The starting design was a 125-residue nanobody (VHH) that sat with all three CDR loops against the beta-sandwich domain protein of the ATP synthase delta/epsilon subunit from Gleimia. All structures and binding outcomes described here were computed, and none was tested by experiment. Residues are numbered sequentially along each chain, without an antibody numbering scheme.

Target sequence: MKTANMLQVEVVTRKAQLWSGNATSVVVPAADGDLGILPKREPILAVLRAGTIRLDSESEGRLEFQVTGGFVSVDADFVTVVAEDGHML

Starting nanobody sequence: DVQLVESGGGLVQPGGSLRLSCAASGRTRIILTMGWFRQAPGKEREFVVAIDIFGRIHDAVSLEGRFTISRDNAKNTVYLQINSLRPEDTAVYYCASSFRLYFRSTLSESDFDYWGQGTLVTVSS

The two are predicted to dock like this:
């Protein structure tokens, strides 16, 4: 379903997989400022500051996660947030 | 999609050591867990050890700490150091990978999505 304008998203921490699913957009607290991620974005690896991840999920509406830092990897519409700690709001 | 290539197998004497490598390429999604299984002649494939992106180690209880895993995230490569080799360690060793994290101490074949072709380790009698 990547051609259906969706991102495949994982939000994981050392202690838990917080969420896995499809989203139309993800916003992450990158070190240089909030980074918005849409489908068909060029690959990026970015460091995250403590802050809020926001995503518009396919099936669960808008979701938010607090994280203490980490990184985000985006490649071919796969978005993986890897954080030391966090929780769903 | 994910290609896993094992190397480092061979013939070794009892009491010796080997270091296996597994390199992942072709991925379009970050691999969260990588590990090793082995299959001895006439036996089912069994879990050996795995490591995740945070450095958490999963191991088979029966292996008595002779197997040490490490991971180089920059190279997408996992290494298996096998010490004090015994004839019963003779097997084909398979690399496996998963897009998930696990919180159990031991893992199984169903936890892994992608598999290498295997590298043979023979411990001479």

In CDR1, R29 formed a salt bridge with target E10 and lay against target F78, while T28, I30 and L32 rested on neighboring parts of the target surface. In CDR2, I53 and F54 met target V82 and its surroundings, and F54 and R56 made hydrogen bonds with target R14. In CDR3, L101 touched target V12, and F103 lay over target K15 and A16. Each variant was compared with the parent sequence, meaning the best design up to that point.

The first mutation, L32F, replaced a CDR1 leucine that rested on target V12. Carrying L32F, the modelled complex appeared far less stable than that of the parent sequence. No reliable binding pose emerged, so the new ring could not be assigned contacts. Phenylalanine is bulkier and more rigid than leucine, and it may not have fitted between the loop and the target strands.

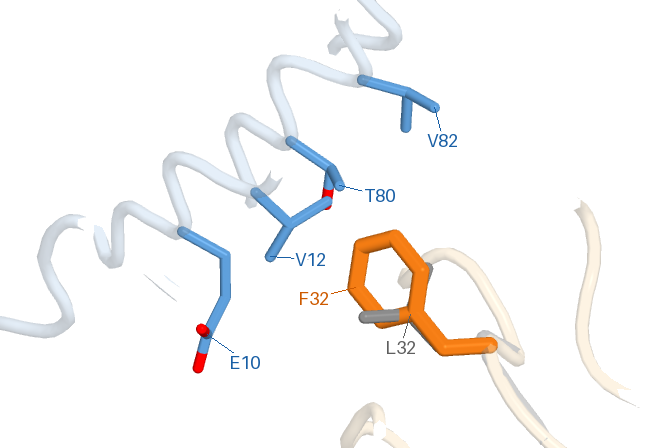
L32F, overlaid on the earlier design's pose near target E10, V12, T80 and V82, with the old side chain in gray, the new one in orange and target residues in blue. The close-ups each come from a single predicted structure, whose polar contacts are dashed; the text counts only contacts that most of the models share.

R29L changed the CDR1 arginine that paired with target E10 and lay against target F78. The change seemed to hurt predicted binding, and the variant could not be placed on the target with confidence. Leucine retains a hydrocarbon surface but lacks arginine's reach and positive charge, so loss of the salt bridge was a likely cause.

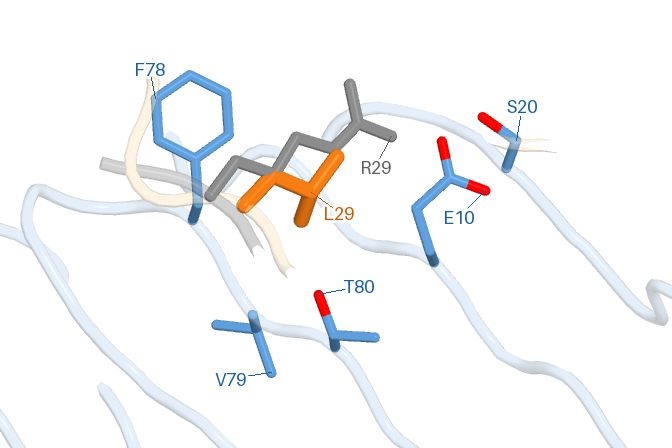
R29L, shown with target E10, F78 and T80.

I30Q altered the next CDR1 residue, an isoleucine in contact with target F71 and T80. After I30Q, the binder was predicted to bind far more loosely, and its position on the target was uncertain. The mutation probably put a polar amide against an aromatic ring and a threonine methyl group, where shedding its water would bring little in return.

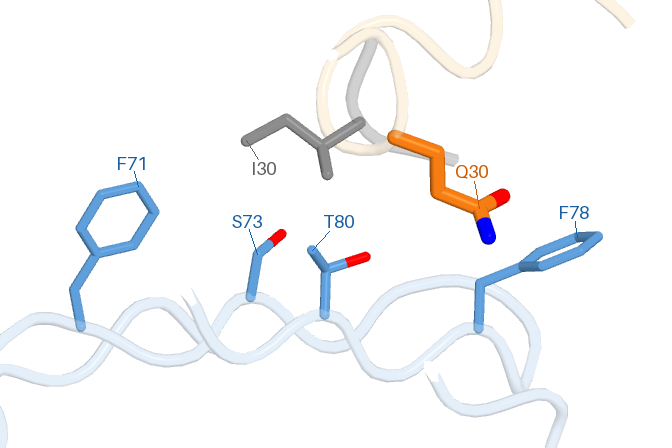
I30Q, overlaid on the earlier design's pose near target F71, S73, F78 and T80.

R100E reversed the charge of a CDR3 residue that only grazed target Q17. Predicted binding of this variant was stronger than that of the parent sequence, and R100E was carried forward. The new glutamate lay near target E10, a pairing of like charges that is ordinarily unfavorable, and binder T28 lost its contact with target F78. These contacts did not explain the gain.

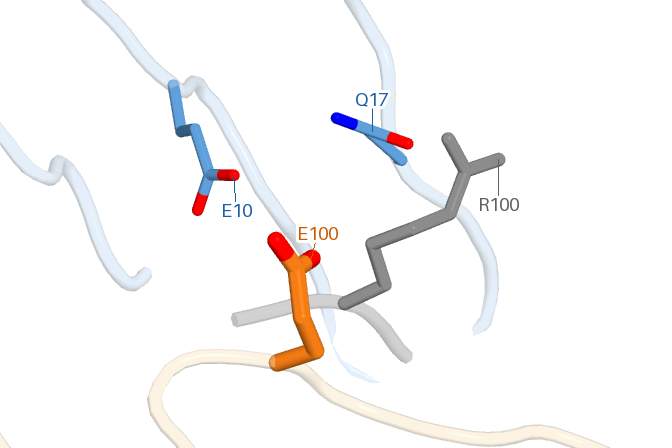
R100E, shown with target E10 and Q17.

I30Q was then made in the R100E background, where the isoleucine touched target S73 as well as F71 and T80. With this mutation, the complex was expected to form far less readily. Once again, no dependable pose was found. The same result in both backgrounds supported the inference that this patch favors a compact, nonpolar side chain.

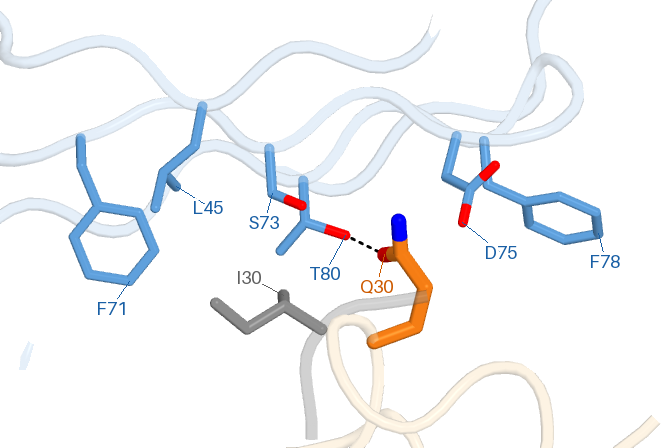
I30Q in the R100E background, shown with target F71, S73, F78 and T80.

F103L replaced the CDR3 phenylalanine that covered target K15 and A16. Judged from its model, the variant might well bind less tightly than the parent sequence. The leucine only brushed target R14 and K15. Elsewhere, binder L101 lost contact with target V12, binder E100 moved away from target E10, binder I53 gained contact with target V82, and binder R56 approached the like-charged target R14. A flat ring can cover both an alanine and the hydrocarbon stem of a lysine, and leucine probably offered too little surface to do so.

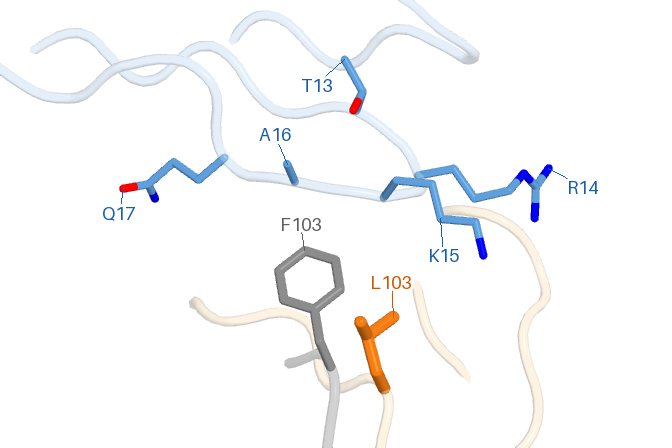
F103L, shown with target R14, K15 and A16.

F103V put a small, branched side chain in place of the same ring over target K15 and A16. Carrying F103V, the complex appeared less stable in the prediction than that of the parent sequence. The valine made no lasting contact with the target, presumably because it was too short to reach. Binder I53 again picked up target V82, and binder E100 was no longer close to target E10.

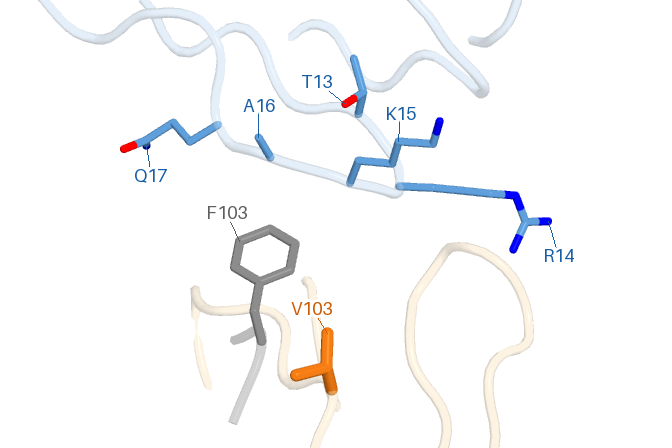
F103V, shown with target R14, K15 and A16.

I53L exchanged a CDR2 isoleucine, which in the parent sequence rested on target F71, for its isomer. The change seemed to weaken predicted binding. The leucine nevertheless touched both target F71 and V82, so the contacts did not account for the loss. Isoleucine branches closer to the backbone, which may have suited the loop or the local fit better.

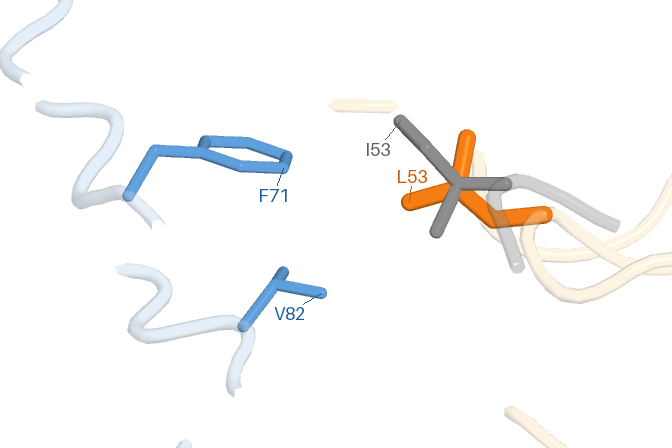
I53L, shown with target F71 and V82.

F103R introduced a long, positively charged residue where the phenylalanine lay on target K15 and A16. After F103R, the binder was predicted to bind more loosely. The arginine made a hydrogen bond to the backbone of target K15 but did not reproduce the ring's packing. An exposed hydrogen bond competes with water, and this one apparently did not make up for the lost nonpolar contact.

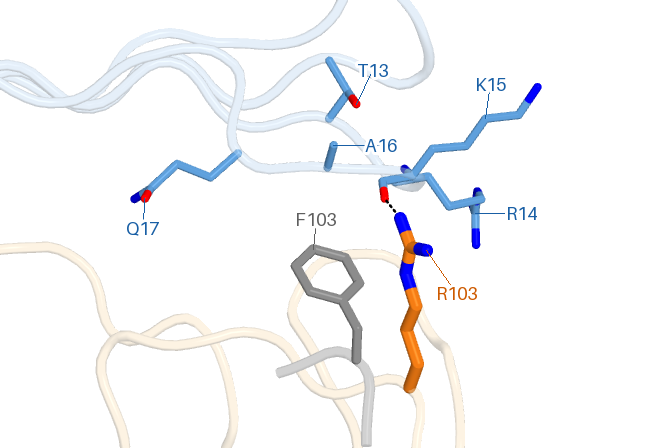
F103R, shown with target R14, K15 and A16.

F99Y added a hydroxyl group to a CDR3 phenylalanine that had only marginal contact with target E10. Predicted binding of this variant was about on par with that of the parent sequence, which was retained. The tyrosine was just as marginal a neighbor of target E10. The position probably lay too far toward the edge of the interface for the hydroxyl to matter.

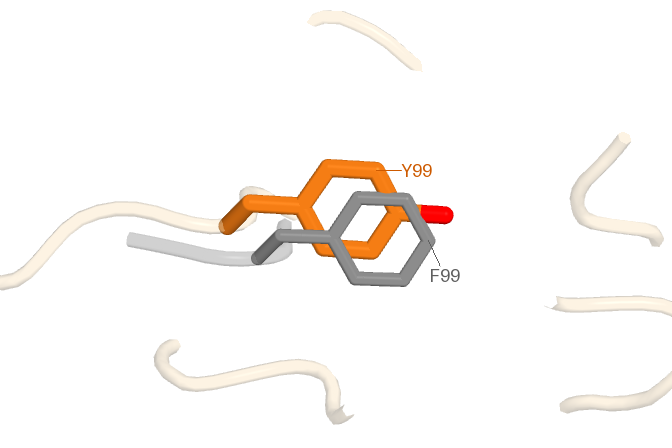
F99Y, with no target residue close enough to be drawn.

F103M substituted a flexible, nonpolar chain for the ring on target K15 and A16. With this mutation, the complex was expected to form less readily. The methionine kept the contact with target K15 but not with A16. Binder L101 lost target V12, binder I53 gained target V82, and binder E100 moved away from target E10. Together with the leucine, valine and arginine variants, this suggested that the broad aromatic face mattered more than length or hydrophobicity alone.

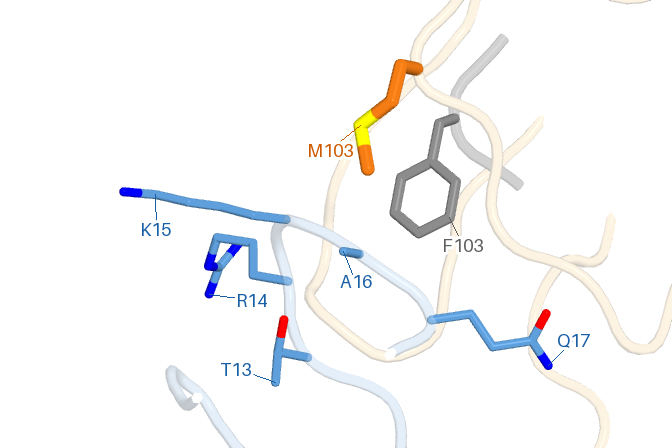
F103M, shown with target R14, K15 and A16.

R29Y placed an aromatic residue at the CDR1 position that bridged to target E10 and lay against target F78. Judged from its model, the variant might well bind far less tightly than the parent sequence. It had no well-defined pose. Tyrosine could in principle stack on a phenylalanine and donate a hydrogen bond to a glutamate, but like leucine it could not supply the positive charge.

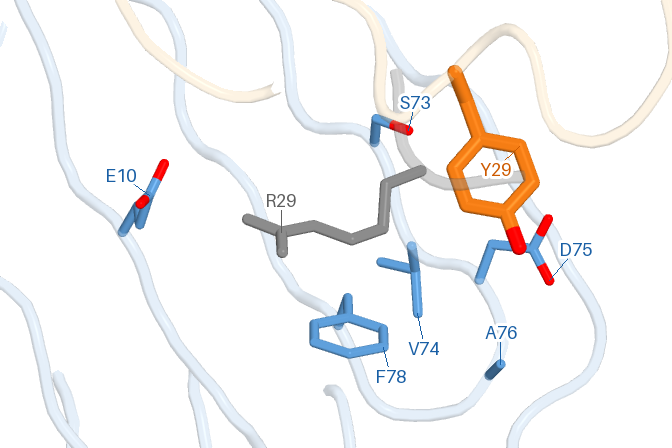
R29Y, overlaid on the earlier design's pose near target E10, D75, A76 and F78.

F54V shortened the CDR2 phenylalanine that nestled among target T13, R14, V82 and A83 and made a backbone hydrogen bond to target R14. Carrying F54V, the modelled complex appeared far less stable than that of the parent sequence. The binder could not be positioned reliably. The ring had spanned strand and loop residues of the target, and valine would probably leave much of that space empty.

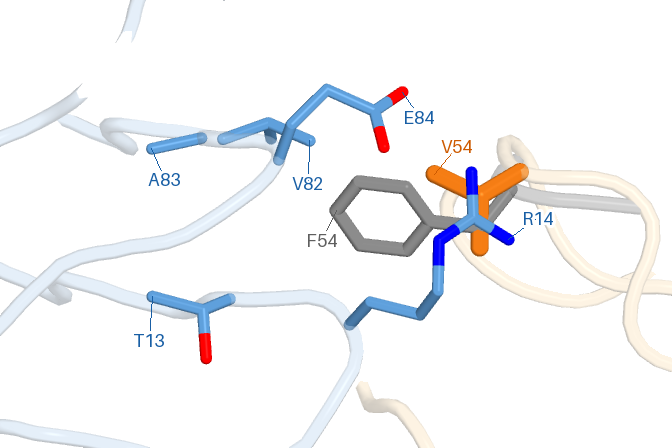
F54V, overlaid on the earlier design's pose near target T13, R14, V82 and A83.

F54L put a larger aliphatic residue in place of the same ring among target T13, R14, V82 and A83. The change seemed to hurt predicted binding severely, and it too left the pose unresolved. Both valine and leucine retain the backbone groups needed for the hydrogen bond, so the likely requirement was the size and flat shape of the phenylalanine side chain.

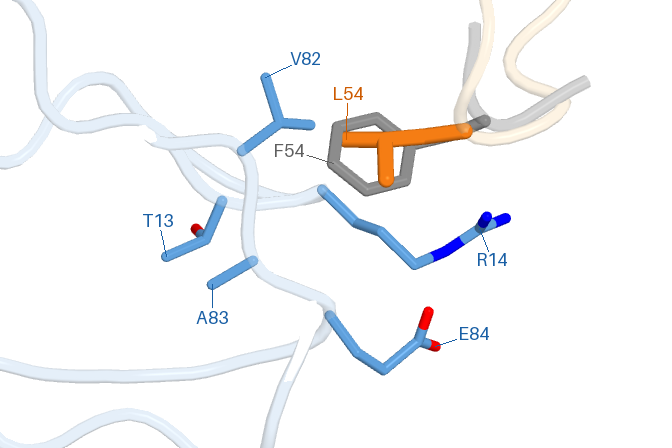
F54L, shown with target T13, R14, V82 and A83.

L101V trimmed the CDR3 leucine that rested on target V12. After L101V, the binder was predicted to bind more tightly, and the parent sequence became R100E+L101V. The valine kept the contact with target V12. In addition, binder L32 now met target T80, and binder F54 reached target V12. The shorter side chain may have let the neighboring loops settle closer to the target strands.

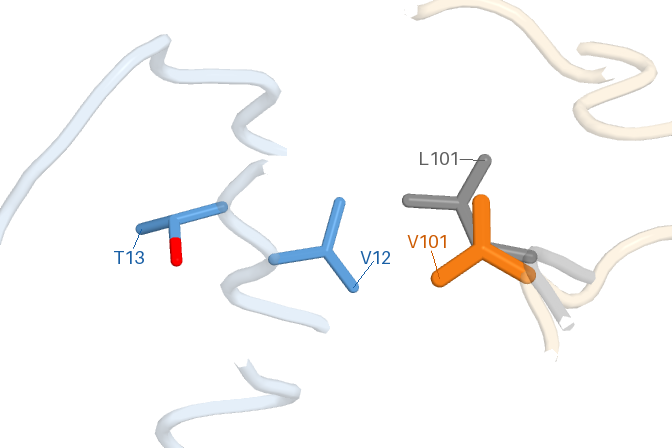
L101V, shown with target V12 and T13.

R29F, made in the R100E+L101V background, replaced the arginine that engaged target E10 and F78 with a purely nonpolar ring. Predicted binding of this variant was far weaker than that of the parent sequence. The phenylalanine held no persistent contact with the target. Leucine, tyrosine and phenylalanine had thus all lowered predicted binding here, consistent with a need for the charge pairing that none of them could provide.

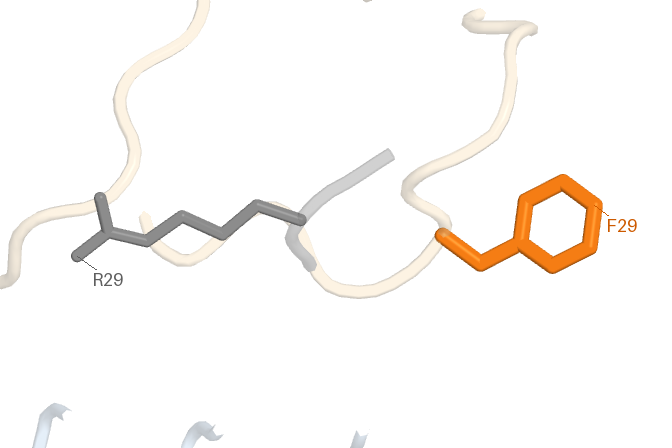
R29F, with the old binder overlaid on the new pose and no target residue close enough to be drawn.

T28G removed the side chain of a CDR1 threonine that, in the parent sequence, made only slight contact with target D75. With this mutation, the complex was expected to form more readily, and T28G was carried forward. The glycine formed a hydrogen bond to target D75 through its backbone. Glycine can adopt backbone angles that are difficult for threonine, which may have allowed the loop to turn toward the aspartate.

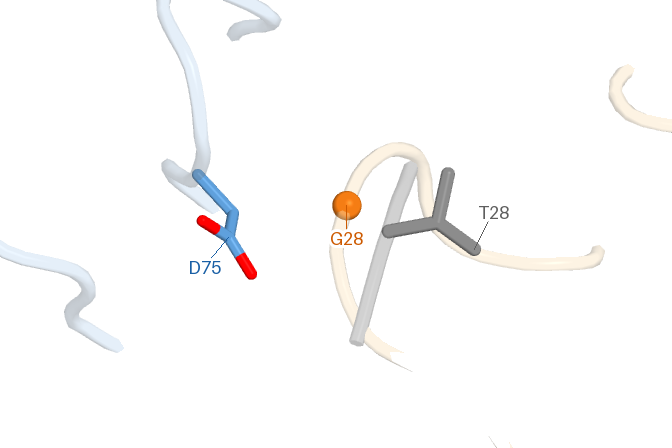
T28G, shown with target D75.

The best design overall was T28G+R100E+L101V. Its predicted binding was far stronger than that of the starting design, and its interface was modelled with confidence. In this complex, binder R27 also formed a salt bridge with target D75, and binder E100 made a hydrogen bond to target Q17 while remaining near target E10.

Final nanobody sequence: DVQLVESGGGLVQPGGSLRLSCAASGRGRIILTMGWFRQAPGKEREFVVAIDIFGRIHDAVSLEGRFTISRDNAKNTVYLQINSLRPEDTAVYYCASSFEVYFRSTLSESDFDYWGQGTLVTVSS

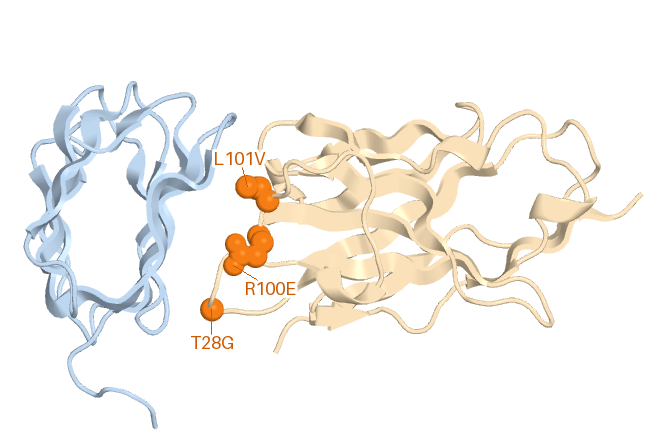
The whole final complex, with the target in pale blue, the binder in pale orange and the side chains that differ from the starting design as orange spheres.

Taken together, the predictions favored a binder that covered the target's strand surface with closely fitting nonpolar side chains and paired with the acidic residues beside it. Three binder positions were especially sensitive: R29, which supplied a positive charge for target E10; I30, which supplied a branched, nonpolar group for target F71, S73 and T80; and F54, whose ring lay among target V12, T13, R14, V82 and A83. A second aromatic ring, binder F103, was preferred over target K15 and A16, and isoleucine was preferred to leucine at binder position 53, beside target F71 and V82. Smaller residues were favored at binder position 101, with valine on target V12, and at binder position 28, where the glycine backbone met target D75. Glutamate was favored over arginine at binder position 100 for reasons that remained unclear, and binder position 99 accepted either phenylalanine or tyrosine. The predictions argued against removing the charge at binder position 29, putting a polar amide at 30, enlarging 32 to an aromatic ring, or giving up the rings at 54 and 103.